Fitting a nanobody to a helical face of a uracil DNA glycosylase superfamily protein

This site mixes two kinds of chemistry. Its helices place acidic and polar side chains beside alanines, prolines, a phenylalanine and a leucine, so a binder must supply hydrogen bonds and nonpolar contact within a small area. The target is a uracil DNA glycosylase superfamily protein from Pseudomonadota, possibly a single domain of it.

Target sequence: MPNSLSIFYHHAHVDEPKSLGDTAILTHRLAQLSVSHIAPLTAFVEDLRSQRNLTHEIPHFDPFDGGTLAECLFLLEAPGSRAVESGFISRNNPDETAKNFFTFNREAGLDRRRTVVWNVVPWYVGTGQKIRPVTLKDIRDAEPALRSLLPLLPNLKVVVLVGQKPPERKRCFGN

Starting nanobody: EVQLVESGGGVVQPGGSLRLSCVASRIDVSSNSNAWYRQTPGNQRDWLATISIGGNLYYADSVKGRFTVSRDNAKNTVYLQMNSLRPEDTALYYCRDYFGGYWGQGTLVTVSS

Here is the predicted structure of the unmutated complex.
């Protein structure tokens, strides 16, 4: 029978669709917010939460992605309710959009450790469980945050803007 | 105009210590995260340490346990205490303010026997 340490180790490595719906897996992911490749981005989120006075509506970068080492940035519009609930912008969130993104990237053979996922508007723009469309004002208000993020991604080679359809692969990691 | 001025660099033997200072003017160091970077010729700047707005401390693996970042809000200064210095720590050291996008001029640290 695995001991307590073996159980913790197994949960820390789970990488499956919707796995952040599991409290134990989420707890292990939260414990990784200070690892070297994520830590500058965790501090960035802390600053942004303070500046916006929005402590829970700005999710963190996912430690399972590439963080500051990423070569490709997938840029979505704004966090959904499941990202706010989990506290992560993650392809492991318990929603269909995250699952589809997870599946698309795995089928394309994209190593998630070379990628990072973020939002044009980093904060939730809905009420309760219902997100609203992002406005031009939201984008203008969020622009300083995106400008401050980019120097934290020194290996970045390509930005992929993600709509409702899967992103076009050929520009990520292209040459 | 906003300035960040690094100081405290110098020549030190392996195993030695140095304390770097970054004095800010026209911005408050308490307003957002502050970070230390270093750069060797021909390379990009490497992140070393960050102190967040809430006082949380973050370190690159290469310096964890040897370097300590701190902040004195009354003096508007960010510090980097560097212990157990190695020849590979030789570099130009910069401080950075996260949201203002400001860099200092750098202070040179040389570790050689």
């Amino acid at each position: 029978m695995p001991n307590s340490l073996s159980i913790f180790y197994h949960h820390a490595h789970v990488d499956e669709p919707k796995s952040l719906g599991d409290t134990a897996i989420l707890t292990h992911r939260l414990a990784q917010l200070s690892v070297s490749h994520i830590a500058p981005l965790t501090a960035f989120v802390e600053d942004l939460r303070s500046q916006r006075n929005l402590t829970h509506e700005i999710p963190h970068f996912d430690p399972f992605d590439g963080g500051t080492l990423a070569e490709c940035l997938f840029l979505l519009e704004a966090p959904g309710s499941r990202a706010v609930e989990s506290g992560f912008i993650s392809r492991n969130n318990p929603d269909e959009t995250a699952k589809n993104f997870f599946t698309f990237n795995r089928e394309a053979g994209l190593d998630r450790r070379r990628t990072v996922v973020w939002n044009v508007v980093p904060w939730y723009v809905g009420t309760g469980q219902k997100i609203r469309p992002v406005t031009l004002k939201d984008i203008r208000d969020a622009e300083p945050a995106l400008r401050s993020l980019l120097p934290l991604l020194p290996n970045l080679k390509v930005v992929v803007l993600v709509g409702q359809k899967p992103p076009e692969r050929k520009r990520c990691f292209g040459n | 105009e906003v300035q960040l001025v690094e100081s405290g660099g110098g020549v030190v033997q392996p195993g030695g210590s140095l304390r770097l200072s970054c004095v800010a003017s026209r911005i408050d160091v308490s307003s957002n995260s502050n970070a230390w970077y270093r750069q060797t010729p021909g390379n990009q700047r490497d992140w070393l340490a960050t102190i967040s707005i809430g006082g949380n401390l973050y370190y690159a693996d290469s310096v964890k346990g040897r370097f300590t970042v701190s902040r004195d809000n009354a003096k508007n200064t960010v510090y980097l205490q560097m212990n157990s210095l190695r020849p590979e720590d030789t570099a130009l050291y910069y401080c950075r303010d996260y949201f203002g996008g400001y860099w200092g001029q750098g202070t040179l640290v040389t570790v050689s026997s």

Every structure and outcome here comes from computation, with no assay behind it. Residues are numbered sequentially along each chain, without an antibody numbering scheme. Swaps always name binder positions, and each mutant is built on, and compared with, the best design so far.

At the start, the binder's CDR1 and CDR2 meet the target around Glu46 and Asp47, while CDR3 lies near the target's Phe44, Pro151 and Leu152. In the binder's framework, Trp47 rests on the target's Ser36, Ala39 and Pro40.

1. In CDR2, Ile53 lies against the target's Asp47 and Ser50, and its backbone hydrogen-bonds to Asp47. Does I53R affect binding? It seems to: predicted binding improves, and the swap is kept. Arg53 preserves the Asp47 contacts and now hydrogen-bonds to Ser50. The binder's Asn56 also settles against Glu46, while its Phe99 loses the target's Leu48. A long, positive hydrogen-bond donor probably suits this acidic, polar patch better than a hydrocarbon does.

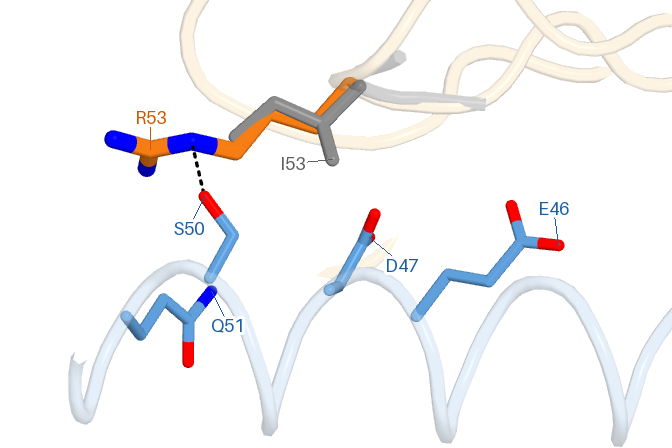
I53R near the target's Glu46, Asp47, Ser50 and Gln51, with the old side chain gray, the new one orange and target residues blue. Here and below, any dashes link polar atoms that lie close in one sampled model; only those that persist from model to model count as bonds in the text.

2. Tyr98 in CDR3 hydrogen-bonds to the backbone of the target's Pro40 and nestles among Pro40, Ala43, Phe44 and Leu152. Is Y98W worth synthesizing for tighter binding? No, it is predicted to bind far worse. The mutant has no reliably modelled placement. Tryptophan is bulkier and lacks the hydroxyl, so it may fit neither the space nor the hydrogen bond.

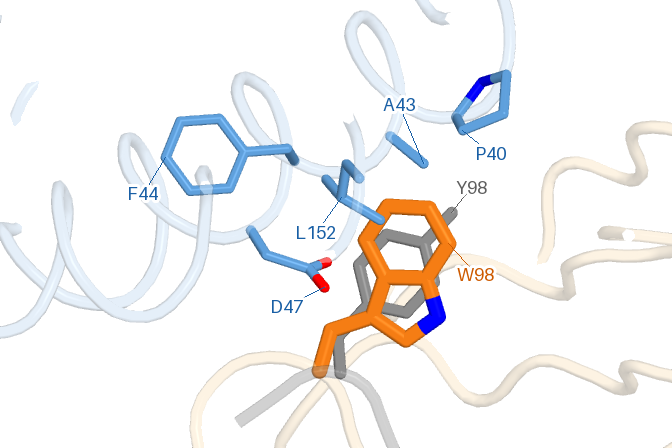
Y98W with the target's Pro40, Ala43, Phe44, Asp47 and Leu152.

3. In CDR2, Arg53 hydrogen-bonds to the target's Asp47 and Ser50, and Asn56 to Glu46. Does R53P/N56P help, hurt or do neither? It hurts predicted binding badly, and no dependable complex emerges. Proline cannot donate a hydrogen bond and restricts the backbone, so either swap could disrupt this loop's contacts.

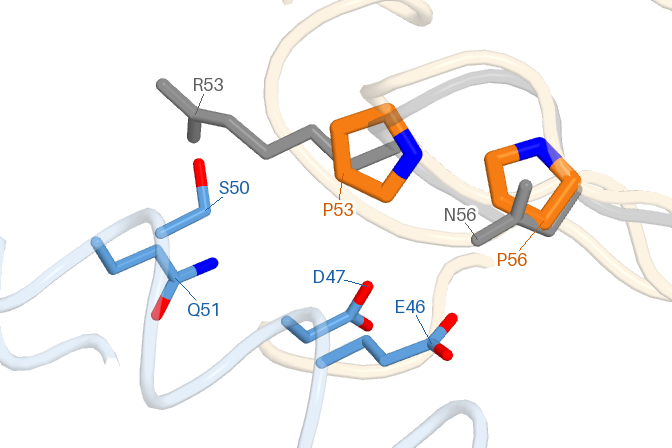
R53P/N56P beside the target's Glu46, Asp47, Ser50 and Gln51.

4. Ser52 in CDR2 hydrogen-bonds to the target's Glu46. Would one anticipate weaker binding from S52Q? Yes, much weaker binding is predicted, with the binder's position left uncertain. Glutamine can also donate a hydrogen bond, but it is probably too long for a spot where serine already reaches.

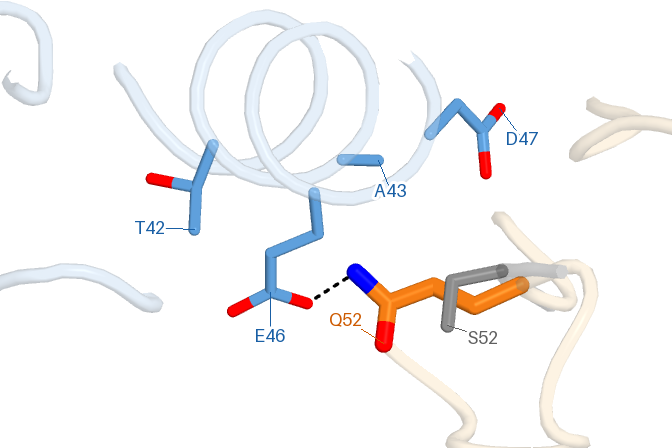
S52Q with the target's Thr42, Ala43, Glu46 and Asp47.

5. Tyr58 in CDR2 spreads over the target's Ser34, Ala39, Thr42, Ala43 and Glu46, and hydrogen-bonds to Glu46. Does Y58V change binding? It seems to: predicted binding weakens sharply, and the model cannot place the binder convincingly. Valine likely covers too little of this surface, and it offers the acid no partner.

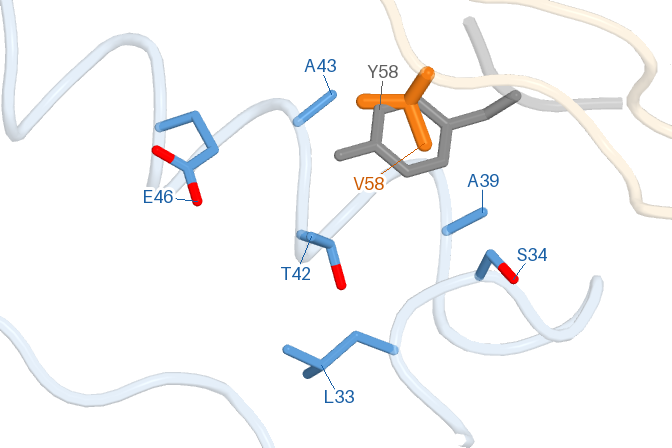
Y58V with the target's Leu33, Ser34, Ala39, Thr42, Ala43 and Glu46.

6. Thr50 in CDR2 only grazes the target's Ala43, while Tyr98 bonds to the Pro40 backbone and sits against Ala43, Phe44 and Leu152. Is T50S/Y98W worth making? No, it is expected to bind far worse, and its docking is unresolved. Y98W does as much alone, so this says little about serine at binder position 50.

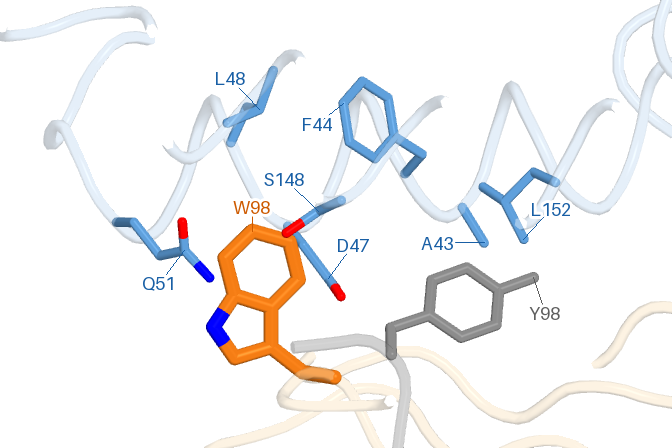
Y98W, with the mutant laid onto the earlier design's pose, near the target's Phe44, Asp47 and Leu152.

7. Phe99 in CDR3 contacts the target's Phe44, Asp47 and Ser148. How does F99Q rate: helpful, harmful or neutral? Very harmful, by prediction. Gln99 merely brushes Ser148, the binder's Arg53 loses its bond to Ser50, and its Asn56 no longer rests against Glu46. Giving up the ring's contacts with nothing in return may contribute, though that need not mean only a ring can serve here.

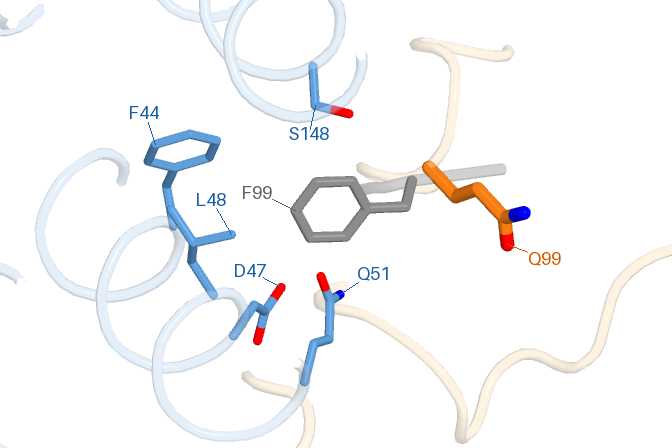
F99Q with the target's Phe44, Asp47, Leu48, Gln51 and Ser148.

8. Tyr58 covers the target's Ala39 to Glu46 stretch, and Tyr98 lies between its Pro40 and Leu152. Should Y58L/Y98W be expected to bind less well? Yes, far weaker binding is anticipated, and no trustworthy arrangement is found. Both tyrosine hydroxyls are gone, but Y98W is damaging by itself, so the leucine's share is unknown.

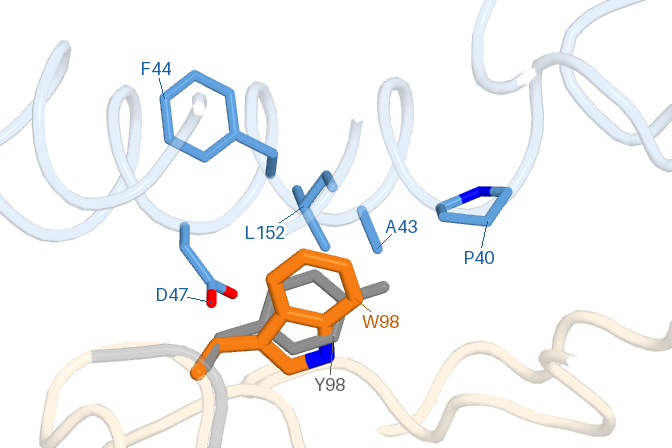
Y98W, with the mutant overlaid on the earlier design's pose, among the target's Pro40, Ala43, Phe44, Asp47 and Leu152.

9. In CDR3, Arg96 leans on the target's Pro151, and Phe99 on Phe44, Asp47 and Ser148. Does R96L/F99K affect binding? It seems to: computed binding improves, and both swaps join I53R. Leu96 only skims Leu152 and Lys99 only skims Ser148, but the binder's Tyr98 gains a backbone hydrogen bond to Ser148, while its Asn56 again loses some contact with Glu46. The loop may sit better with its positive charge moved. These sparse contacts do not fully explain the gain, and neither swap can take the credit alone.

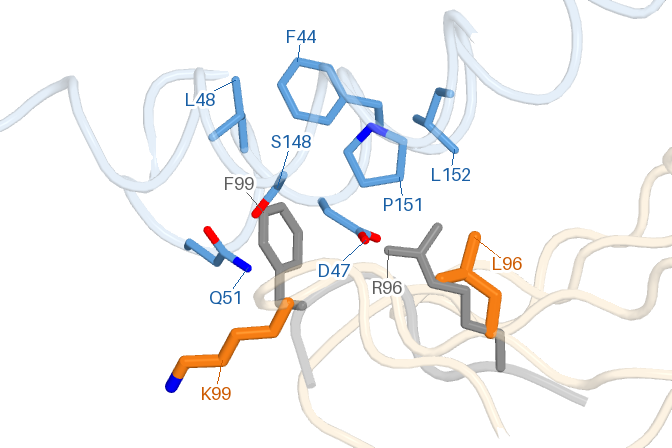
R96L/F99K near the target's Phe44, Asp47, Ser148, Pro151 and Leu152.

10. Asn56 hydrogen-bonds to the target's Glu46, and Leu96 lies just within reach of Leu152. Is N56S/L96R worth synthesizing? No, it probably binds far worse, and the prediction settles on no clear complex. Restoring Arg96 while keeping Lys99 might crowd CDR3 with positive charge, but this pair alone cannot show which swap matters.

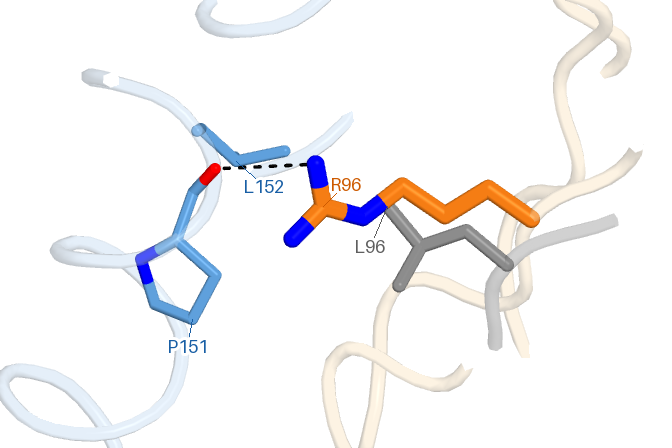
L96R beside the target's Pro151 and Leu152.

11. Tyr58 spans the target's surface from Ser34 to Glu46, while Gly101 in CDR3 hardly meets Pro151. Is Y58A/G101M a help, a hindrance or neutral? A large hindrance to predicted binding. Met101 reaches Ser148, Pro151 and Leu152, and the binder's Tyr98 adds contact with Asp47, but Ala58 keeps only a trace of contact with Ala39. The binder's Ser52 and Arg53 also lose their hydrogen bonds to Glu46 and Asp47, respectively. The new CDR3 contacts apparently cannot offset a loosened CDR2.

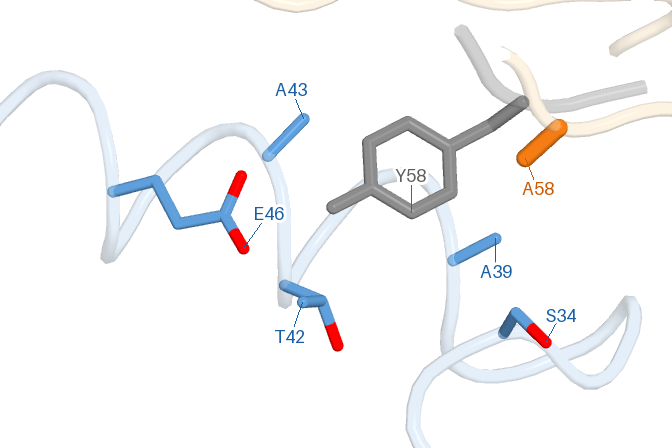
Y58A with the target's Ser34, Ala39, Thr42, Ala43 and Glu46.

12. Asn32 in CDR1 hydrogen-bonds to the target's Gln51, and Gly101 sits at the edge of Pro151. Would one anticipate weaker binding from N32D/G101N? Yes, the predicted loss is large. Asn101 rests on Pro151 and the binder's Lys99 gains a backbone bond to Ser148, but Asp32 drops the Gln51 bond and lies near the target's Asp47. Repulsion between the acids is plausible, though the swaps are not tested separately.

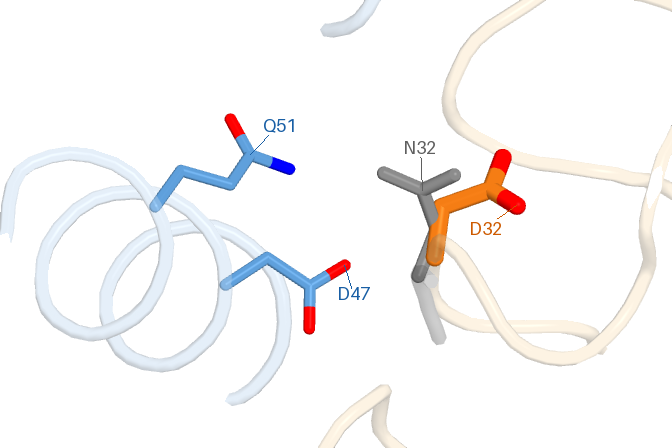
N32D with the target's Asp47 and Gln51.

13. In CDR1, Ser31 has faint contact with the target's Gln51, and Ser33 bonds to Asp47 through both backbone and side chain. Does S31F/S33Y alter binding? It seems to: modelled binding falls steeply, with no credible placement. Large rings may crowd a loop that approaches the helix closely.

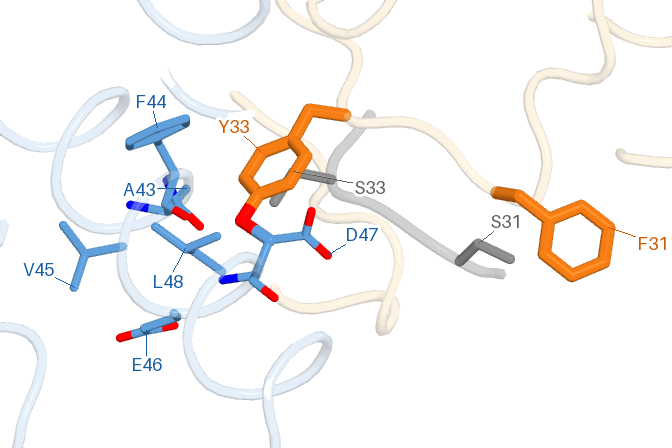
S31F/S33Y near the target's Ala43, Phe44, Glu46, Asp47 and Leu48.

14. Ser33 hydrogen-bonds to the target's Asp47, while Tyr98 bonds to Pro40 and Ser148 and fits against Ala43, Phe44 and Leu152. Is S33R/Y98N worth making? No, much poorer binding is predicted, and the complex is ill defined. Arginine may be too large despite its suitable charge, and asparagine too short to replace the tyrosine. Either could account for the result.

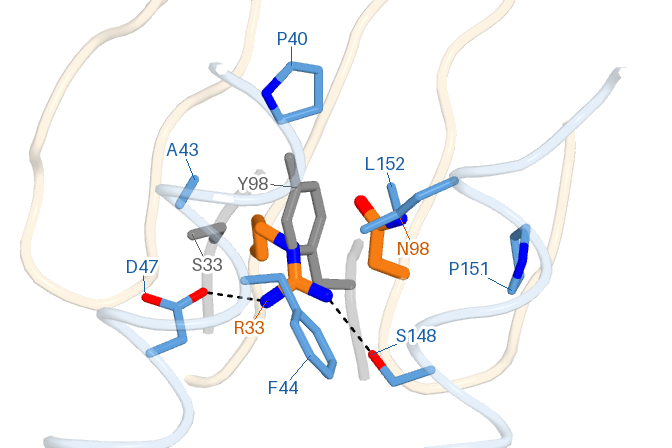
S33R/Y98N with the target's Pro40, Phe44, Asp47, Ser148 and Leu152.

15. Tyr58 still covers the target's Ala39, Thr42 and Ala43 and bonds to Glu46. Does Y58S help, hurt or leave things unchanged? It hurts predicted binding greatly. Ser58 makes no lasting contact, and although the binder's Gln44 gains contact with the target's Asn155, its Ser52 and Arg53 lose the same bonds as with Y58A/G101M. A hydroxyl without the ring's reach seems insufficient, and the tyrosine probably helps position all of CDR2.

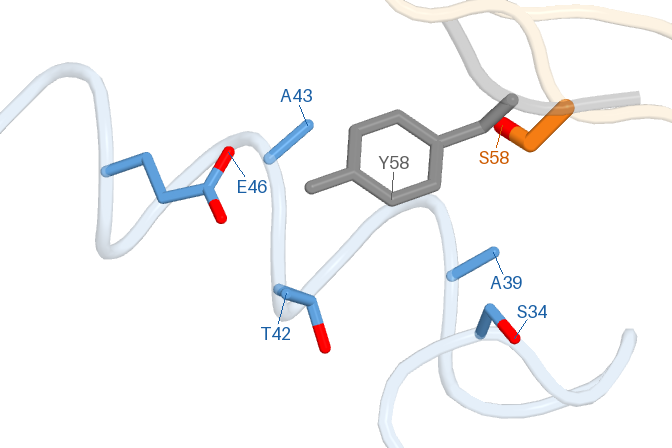
Y58S with the target's Ser34, Ala39, Thr42, Ala43 and Glu46.

16. Asn56 hydrogen-bonds to the target's Glu46. Should N56S be expected to bind less well? No, comparable binding is predicted, and the best design so far stays as it is. Ser56 makes the same bond, so either small donor appears adequate. This points to L96R as the damaging swap in mutant 10.

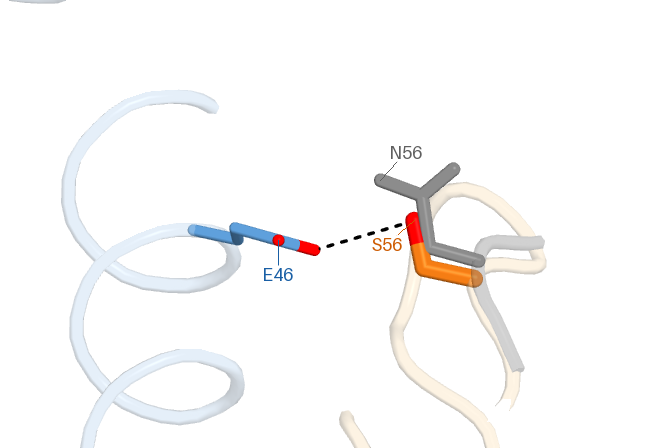
N56S beside the target's Glu46.

17. In CDR2, Gly54 has no consistent contact with the target, and Asn56 bonds to Glu46. Does G54P/N56S affect binding? It seems to: predicted binding improves, and both swaps are kept. Pro54 rests against Glu46, Ser56 retains the hydrogen bond, and the binder's Ser52 now presses on Ala43 and Glu46. Since N56S alone is neutral, the proline probably drives the gain, adding contact and perhaps stiffening the loop without removing a bond to the target.

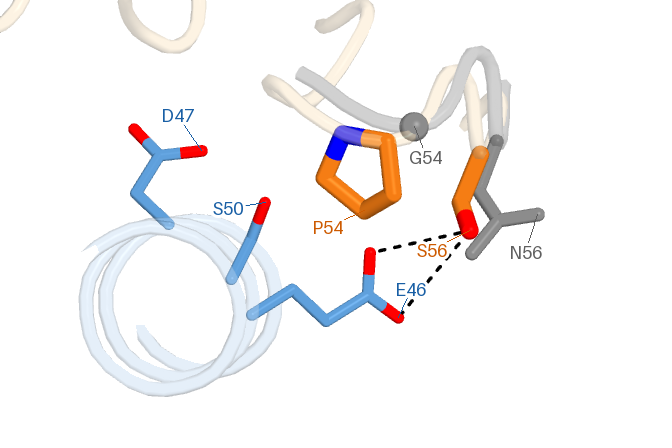
G54P/N56S with the target's Glu46, Asp47 and Ser50.

The best design overall carries I53R/G54P/N56S/R96L/F99K. It is predicted to bind far better than the starting nanobody, and its interface is modelled with confidence.

Final nanobody: EVQLVESGGGVVQPGGSLRLSCVASRIDVSSNSNAWYRQTPGNQRDWLATISRPGSLYYADSVKGRFTVSRDNAKNTVYLQMNSLRPEDTALYYCLDYKGGYWGQGTLVTVSS

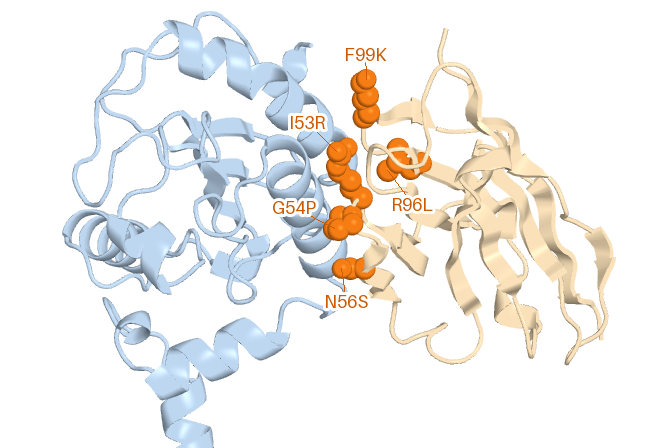
The whole final complex, with the target pale blue, the binder pale orange and the side chains that differ from the start as orange spheres.

What does this target want from a binder? The predictions favor a close network of hydrogen bonds around its Glu46 and Asp47, supported by tyrosines. Binder position 58 needs tyrosine's breadth and reach to cover the target's Ala39, Thr42 and Ala43 and bond to Glu46. Position 98 favors tyrosine too, spanning the target's Pro40, Phe44 and Leu152.

Around the acids, the predictions favor serine at binder positions 33 and 52, serine or asparagine at 56, arginine at 53 and proline at 54. The binder's Asn32 supplies a bond to the target's Gln51. In CDR3, Leu96 and Lys99 are best kept as a pair.

The predictions argue against shrinking Tyr58, enlarging Ser52, putting tryptophan at 98 or glutamine at 99, and restoring Arg96 alongside Lys99. On the weaker evidence of paired swaps, they also disfavor bulky or acidic residues in CDR1 and prolines in place of the hydrogen-bonding residues at 53 and 56.